The target is a DUF4348 domain-containing protein from Chitinophaga.

Target sequence: MKCGLLSLFLCLLLLGGKAQMPDEPALKEFEAFWKKLYTAIIKKDYSAVSQYIEFPLVVKENLADTSVQIIHKEEFSKFFNIYLALPTAETFPNKYELLRARKSLTDDDLALLSDDSATIGDFEFQKIDGEWKLVYLYATDAPSAIF

Starting minibinder sequence: DEAVRRRIKRIAERIRIRIIALHRFIRVLRKRAKRSGRERRERYRERYRQASRKLRRAEILLFEARRSDPERAFRLLDEIERLLDEIDELLEDV

Predicted starting complex, target first:
């Protein structure tokens, strides 16, 4: 009954109403992780920040850009300090001030959160060996040659 | 020598386009999984994790290929295409 399978698939697509959250323990785990990382970033404690990075960090200027850059642990503090100073297209003067303004996860952040993946602003996270890590940074406004 | 470098650039650009498409596809699949029942989410979770790890590795290898002599670049590009084919297989019936 091929028609039944296709109809069922289409019905499932149409039933996609509210986004479902990860289960409560997974959400709490990610929120605890984000709070620690956020705090380290705001303090500019780059040694602490680096503990949450899956090295080498892959930096992408945008999805269509050829300038994927690889940041190793030894380069991270210098790279991230430069990143935080980059201008934004929004009302905030730089990435640091933009991050300072978003202490809590937004509804858009929660919509992208799963048991093993999350995206918050320029940051993409994955759960690796049971631990949340930053795996991608999207630095669309940065010249790749500086890094 | 110039022709070889142009060929490497063409292959790398094709790979980059596949990588971008797979990033978007995996994001769509994860969003759909959130709306699915628990059984379906759990059934495919490991596939999404493996696909994501392979995709990240492919990006790292692409960076290395662009910094390599032609012989090494071709070997890395071949490995990348194998990784992308494996991702396609992981996601084939999701």
């Amino acid at each position: 009954m091929k028609c039944g399978l296709l109809s069922l698939f289409l019905c499932l697509l149409l039933l996609g109403g509210k986004a479902q959250m990860p289960d409560e323990p997974a959400l709490k785990e990610f929120e605890a992780f984000w709070k620690k990382l956020y705090t380290a970033i705001i303090k500019k404690d780059y040694s602490a920040v680096s503990q949450y990075i899956e090295f080498p960090l892959v930096v992408k200027e945008n999805l269509a850009d050829t300038s994927v850059q690889i940041i190793h642990k030894e380069e991270f503090s210098k790279f991230f300090n430069i990143y935080l100073a980059l201008p934004t297209a929004e009302t905030f003067p730089n990435k640091y001030e933009l991050l300072r303004a978003r202490k809590s996860l937004t509804d858009d952040d929660l919509a992208l959160l799963s048991d093993d993946s999350a995206t918050i602003g320029d940051f993409e996270f994955q759960k690796i060996d049971g631990e949340w890590k930053l795996v991608y940074l999207y630095a669309t406004d940065a010249p790749s040659a500086i890094f | 020598d110039e022709a070889v470098r142009r060929r490497i650039k063409r292959i790398a650009e094709r790979i980059r386009i596949r990588i971008i498409a797979l990033h978007r596809f995996i994001r769509v699949l994860r969003k759909r999984a959130k709306r699915s029942g628990r059984e379906r989410r759990e059934r495919y979770r490991e596939r999404y994790r493996q696909a994501s790890r392979k995709l990240r590795r492919a990006e790292i290898l692409l960076f290395e290929a662009r910094r390599s002599d032609p012989e090494r670049a071709f070997r890395l590009l071949d490995e990348i295409e194998r990784l992308l084919d494996e991702i396609d297989e992981l996601l084939e019936d999701v």

Every structure and binding effect we discuss is computed, and none is measured.

## Design 1

We begin with binder arginine 30 to serine. The arginine forms a salt bridge with target Asp116 and rests against Ser117. This variant should bind less tightly than the baseline, our starting sequence. No reliable complex emerges, perhaps because a short, neutral serine cannot pair with the aspartate.

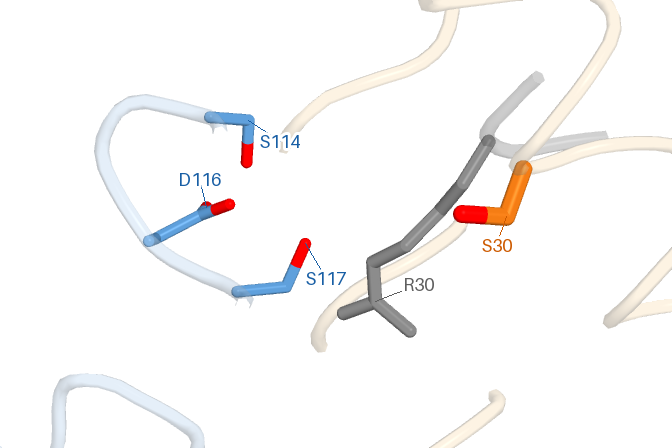
Arginine 30 (old, gray) to serine (new, orange), with target Ser114, Asp116 and Ser117 in blue. Each close-up shows one of several predicted models, with close polar atoms joined by dashes; the text follows the consensus of the predictions, so the two can differ.

## Design 2

Next is glutamate 71 to proline, in the binder's third helix, where the glutamate has no lasting target contact. With proline introduced, the predicted complex is about as tight. Proline also stays off the target, while binder Phe63 picks up target Val68. We keep the baseline.

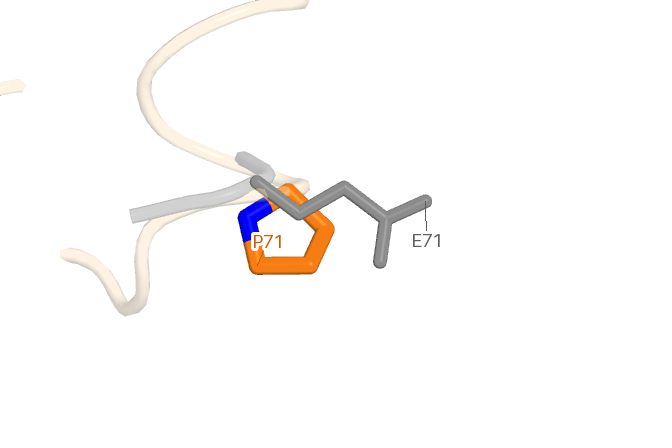
Glutamate 71 to proline, with no target residue near enough to draw.

## Design 3

Now take isoleucine 60 to tryptophan. This second-helix isoleucine sits against target Pro56. Under the replacement, predicted affinity falls sharply. The binder finds no convincing placement, so the large ring may simply not fit.

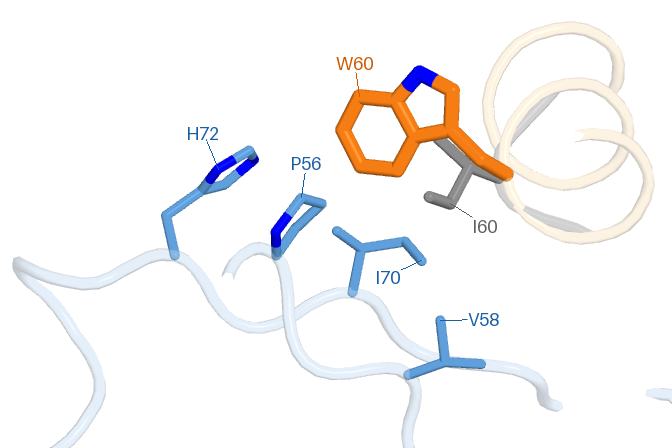
Isoleucine 60 to tryptophan, overlaid on the earlier pose, with target Pro56, Val58, Ile70 and His72.

## Design 4

On the same helix, we try arginine 45 to leucine. The arginine makes a salt bridge with target Asp115. Probably, the replacement leaves the binder holding on far less tightly. Its position becomes uncertain, and a greasy side chain plausibly suits this acidic loop poorly.

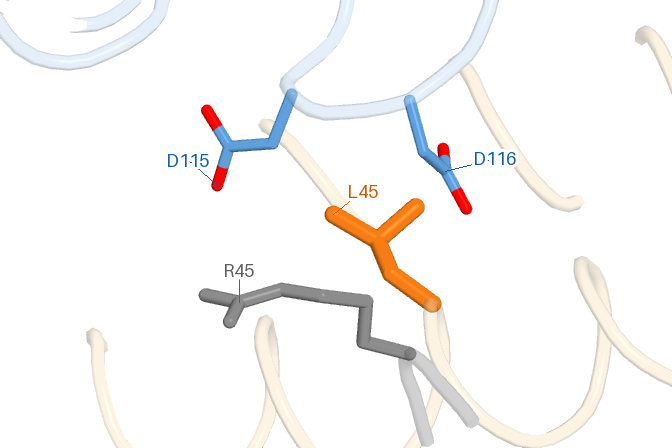
Arginine 45 to leucine, overlaid on the earlier pose, with target Asp115 and Asp116.

## Design 5

We return to the residue against target Pro56, with isoleucine 60 to leucine. This variant should bind much less tightly than the baseline. Again, no dependable pose appears. Leucine matches isoleucine in size but branches differently, so shape may explain both results here better than bulk does.

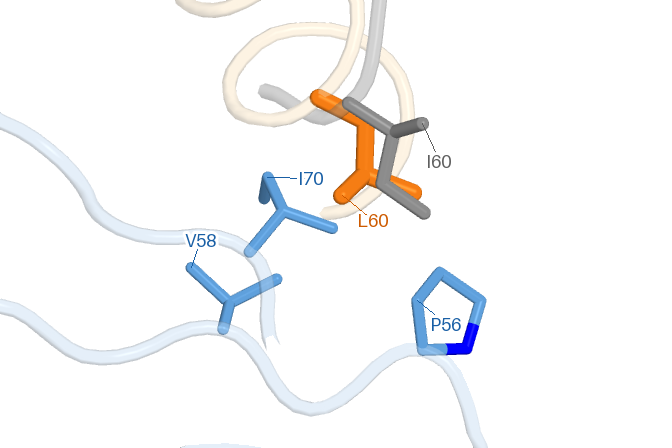
Isoleucine 60 to leucine, beside target Pro56, Val58 and Ile70.

## Design 6

Here we pair glutamate 13 to tyrosine with phenylalanine 63 to valine. The glutamate has no stable target partner, and the phenylalanine leans on target Ile70. When both are introduced, the modelled complex is far weaker. It has no trustworthy arrangement. Valine may be too short to reach Ile70, but we cannot separate the two replacements.

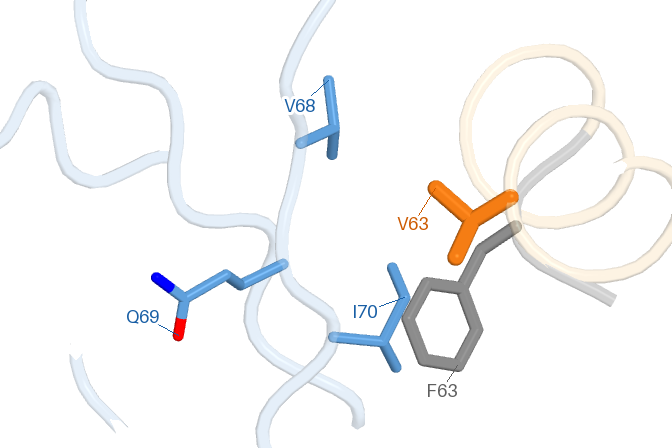
Phenylalanine 63 to valine, near target Val68, Gln69 and Ile70.

## Design 7

Consider histidine 23 to threonine, in the first helix. The histidine hydrogen-bonds to target Lys60 and Tyr136 and lies against that tyrosine. With this replacement, computed affinity drops steeply. The binder has no settled position, possibly because threonine, though polar, lacks the ring and the reach.

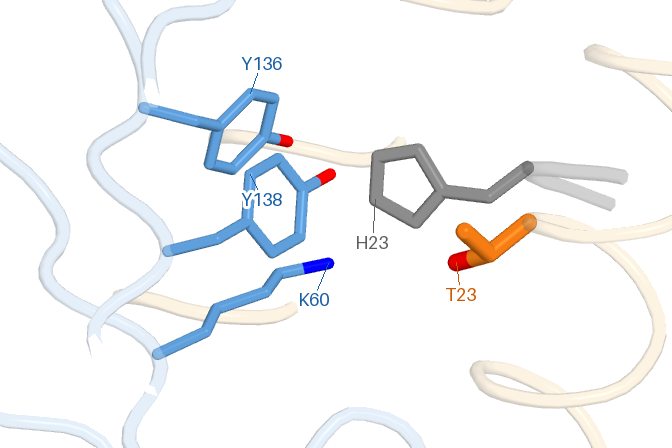
Histidine 23 to threonine, facing target Lys60, Tyr136 and Tyr138.

## Design 8

At that same site by target Lys60 and Tyr136, we try histidine 23 to leucine. This probably leaves the binder less tightly bound, by a smaller margin than threonine. The pose is again uncertain. Leucine might preserve some packing, but neither substitute offers histidine's combination of a ring and hydrogen bonds.

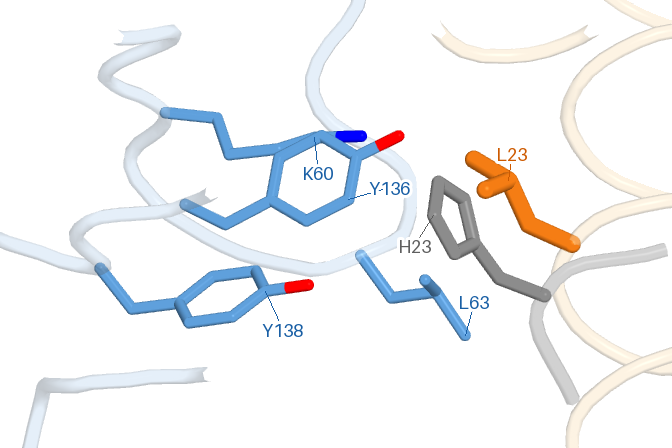
Histidine 23 to leucine, among target Lys60, Leu63, Tyr136 and Tyr138.

## Design 9

Now comes serine 36 to glutamine, in the loop after the binder's first helix. The serine only grazes target Gln20. The variant should bind less tightly than the baseline. It yields no reliable pose, which so faint an original contact does not explain.

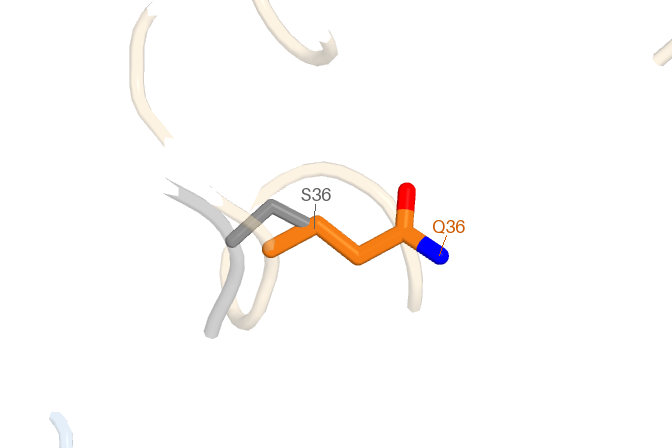
Serine 36 to glutamine, with no target residue close enough to show.

## Design 10

Back on the first helix, we make lysine 31 to glutamine. The lysine just brushes target Leu112. Once glutamine is introduced, the predicted complex is tighter, and this becomes the baseline. Glutamine lightly touches target Ala111 and Leu112, and binder Phe63 adds packing on target Val68. A neutral amide may suit that uncharged patch, though such light contacts leave the reason open.

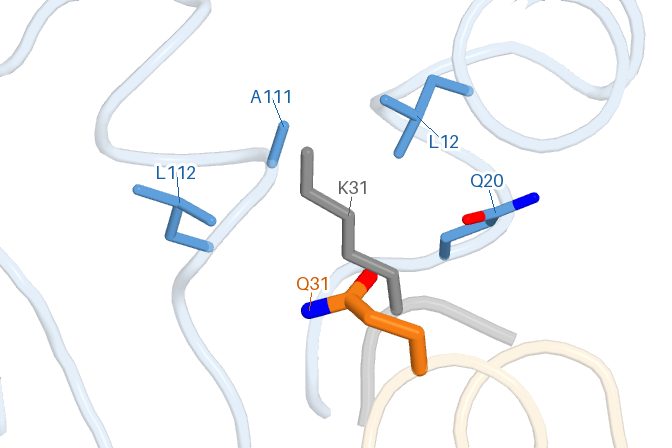
Lysine 31 to glutamine, near target Leu12, Gln20, Ala111 and Leu112.

## Design 11

Our next replacement is arginine 24 to tyrosine. The arginine skims target Leu63 and Ala64. With tyrosine, predicted affinity rises, and we carry it forward alongside Gln31. The ring settles against target Leu63, a nonpolar partner that likely favors it over a charged group.

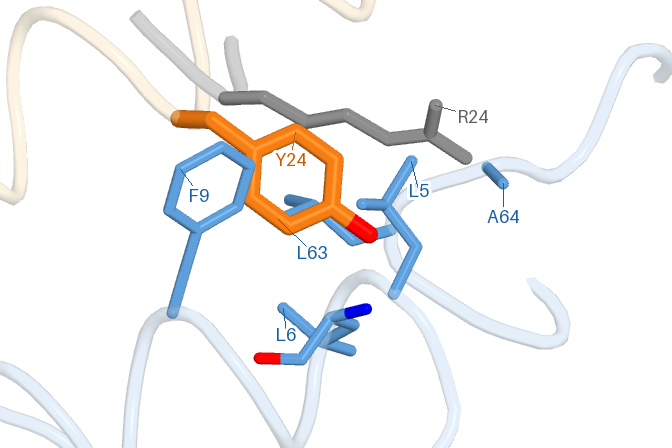
Arginine 24 to tyrosine, with target Leu5, Leu6, Phe9, Leu63 and Ala64.

## Design 12

We turn to arginine 56 to asparagine, on the second helix. The arginine hydrogen-bonds to the target backbone at Glu54 and Pro56, and lies along Glu54, Val135 and Tyr136. In all probability, the replacement leaves the binder much more loosely bound. No credible pose remains; asparagine is presumably too short to span this network.

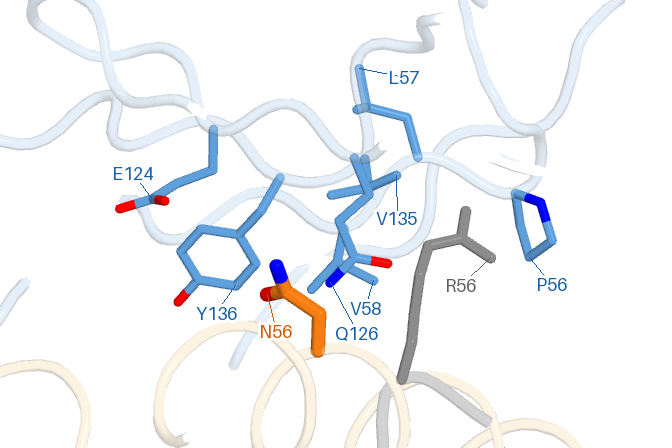
Arginine 56 to asparagine, near target Pro56, Val58, Val135 and Tyr136.

## Design 13

This design combines arginine 49 to serine with phenylalanine 63 to tyrosine. In the baseline, the arginine is in marginal contact with target Asp116, Lys127 and Asp129, while the phenylalanine covers target Val68 and Ile70. The variant should bind far more tightly, and both replacements join the baseline.

Serine grazes Asp116 and Lys127, and tyrosine keeps the ring's partners. Binder Arg45 loses its salt bridge to target Asp115 and gains packing on Asp116. These contacts do not readily explain so large a gain, and we cannot credit either replacement alone.

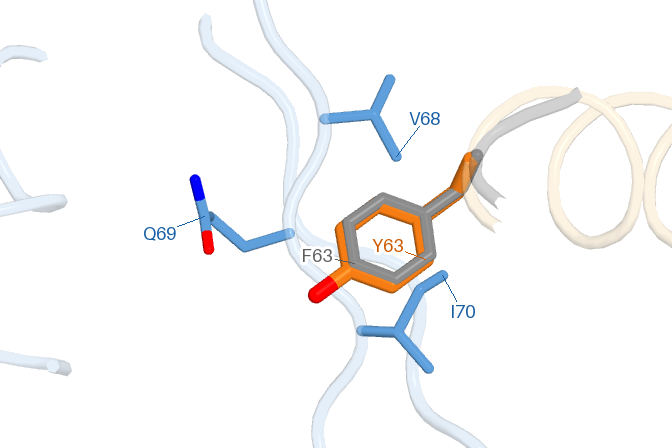
Phenylalanine 63 to tyrosine, against target Val68, Gln69 and Ile70.

## Design 14

Next we test tyrosine 24 to isoleucine. The tyrosine now touches both Leu6 and Leu63 on the target. When isoleucine goes in, the computed complex is essentially no different, so tyrosine stays. Isoleucine keeps only Leu63, suggesting that nonpolar contact there matters more than the ring itself.

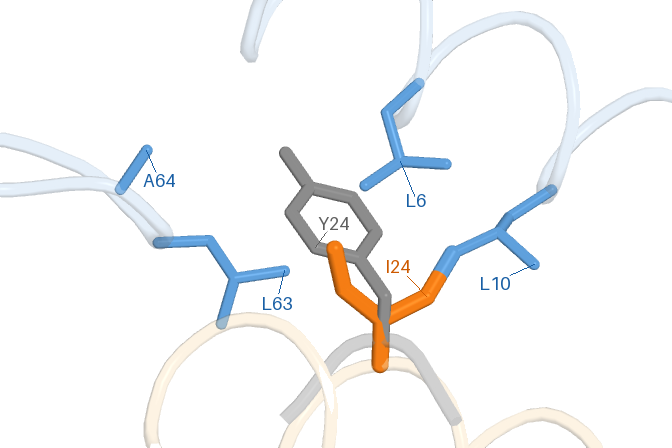
Tyrosine 24 to isoleucine, with target Leu6, Leu10, Leu63 and Ala64.

## Design 15

Here arginine 16 to tyrosine comes with tyrosine 63 to lysine. The arginine now scarcely meets target Ala64 and Thr66, while Tyr63 rests on target Val68 and Ile70. Under this pair, predicted affinity falls a long way.

The new Tyr16 contacts target Asp65. Lys63 still touches Ile70 but trades packing on Val68 for a hydrogen bond to its backbone, and binder Gln31 loses a hydrogen bond it has by now formed to the backbone of target Ala111. Charge on a nonpolar patch may be costly, though either replacement could be responsible.

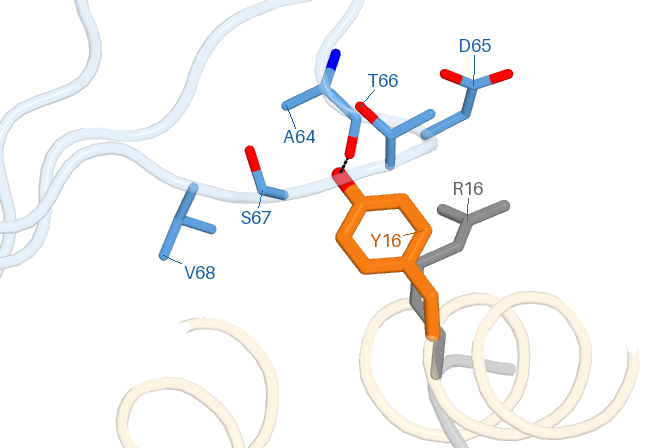
Arginine 16 to tyrosine, beside target Ala64, Asp65 and Thr66.

## Design 16

Now try isoleucine 20 to valine, where the binder's first helix meets target Ala64. Probably, this leaves the binder holding about as tightly. Valine keeps the contact, so the extra carbon seems dispensable. The baseline retains isoleucine.

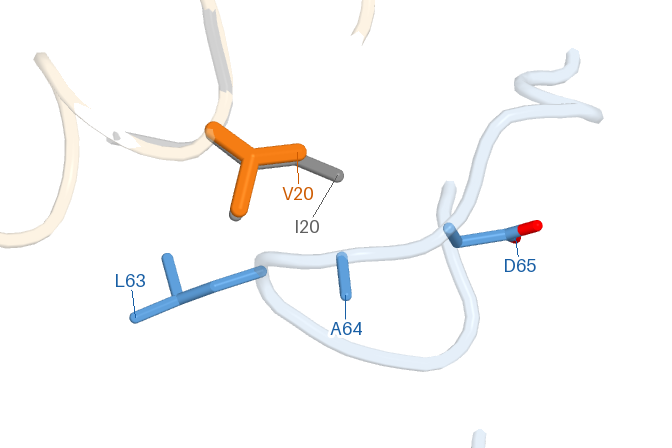
Isoleucine 20 to valine, near target Leu63, Ala64 and Asp65.

## Design 17

We make arginine 38 to lysine, on the second helix. The arginine forms a salt bridge with target Asp23. This variant should bind about as well as the baseline, which stands. Lysine finds no lasting partner, suggesting that this bridge contributes little.

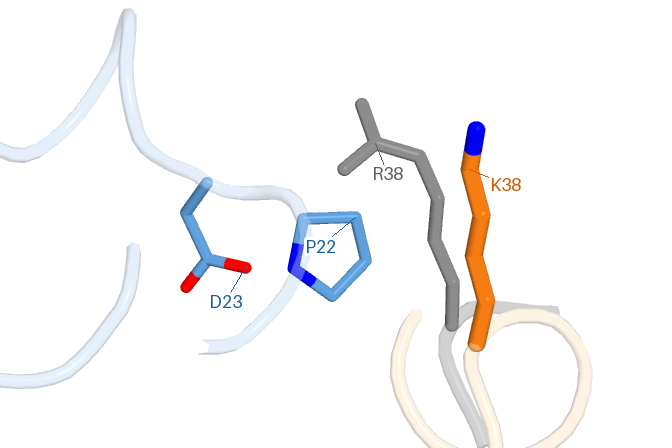
Arginine 38 to lysine, near target Pro22 and Asp23.

## What the predictions favor

The best design overall is design 13, predicted to bind far more tightly than the start, in a well-defined pose. It carries arginine 24 to tyrosine, lysine 31 to glutamine, arginine 49 to serine and phenylalanine 63 to tyrosine.

Final sequence: DEAVRRRIKRIAERIRIRIIALHYFIRVLRQRAKRSGRERRERYRERYSQASRKLRRAEILLYEARRSDPERAFRLLDEIERLLDEIDELLEDV

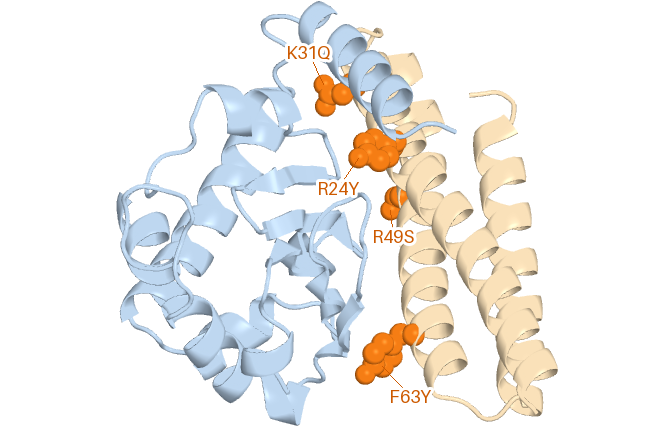
The whole final complex, with the target pale blue, the binder pale orange and the changed side chains as orange spheres.

The predictions favor a binder that keeps His23 against target Lys60 and Tyr136, and Arg56 reaching the target backbone around Pro56. The target's acidic loop, Asp115 and Asp116, appears to want binder Arg30 and Arg45, even though Arg45 ends up packing there without its salt bridge.

On the nonpolar patches, they favor isoleucine specifically at binder position 60, against target Pro56 and Val58, and tyrosine or isoleucine at 24, against target Leu63. An aromatic ring at 63 seems suited to target Val68 and Ile70, although tyrosine there is tested only together with serine at 49. Glutamine is preferred to lysine at 31, while positions 20 and 38 tolerate close substitutes.

What they argue against is shortening the binder's side chains at 23, 30 or 56, putting leucine at 23 or 45, reshaping Ile60, or swapping Ser36 for glutamine. With less certainty, they also warn against giving up the ring at 63.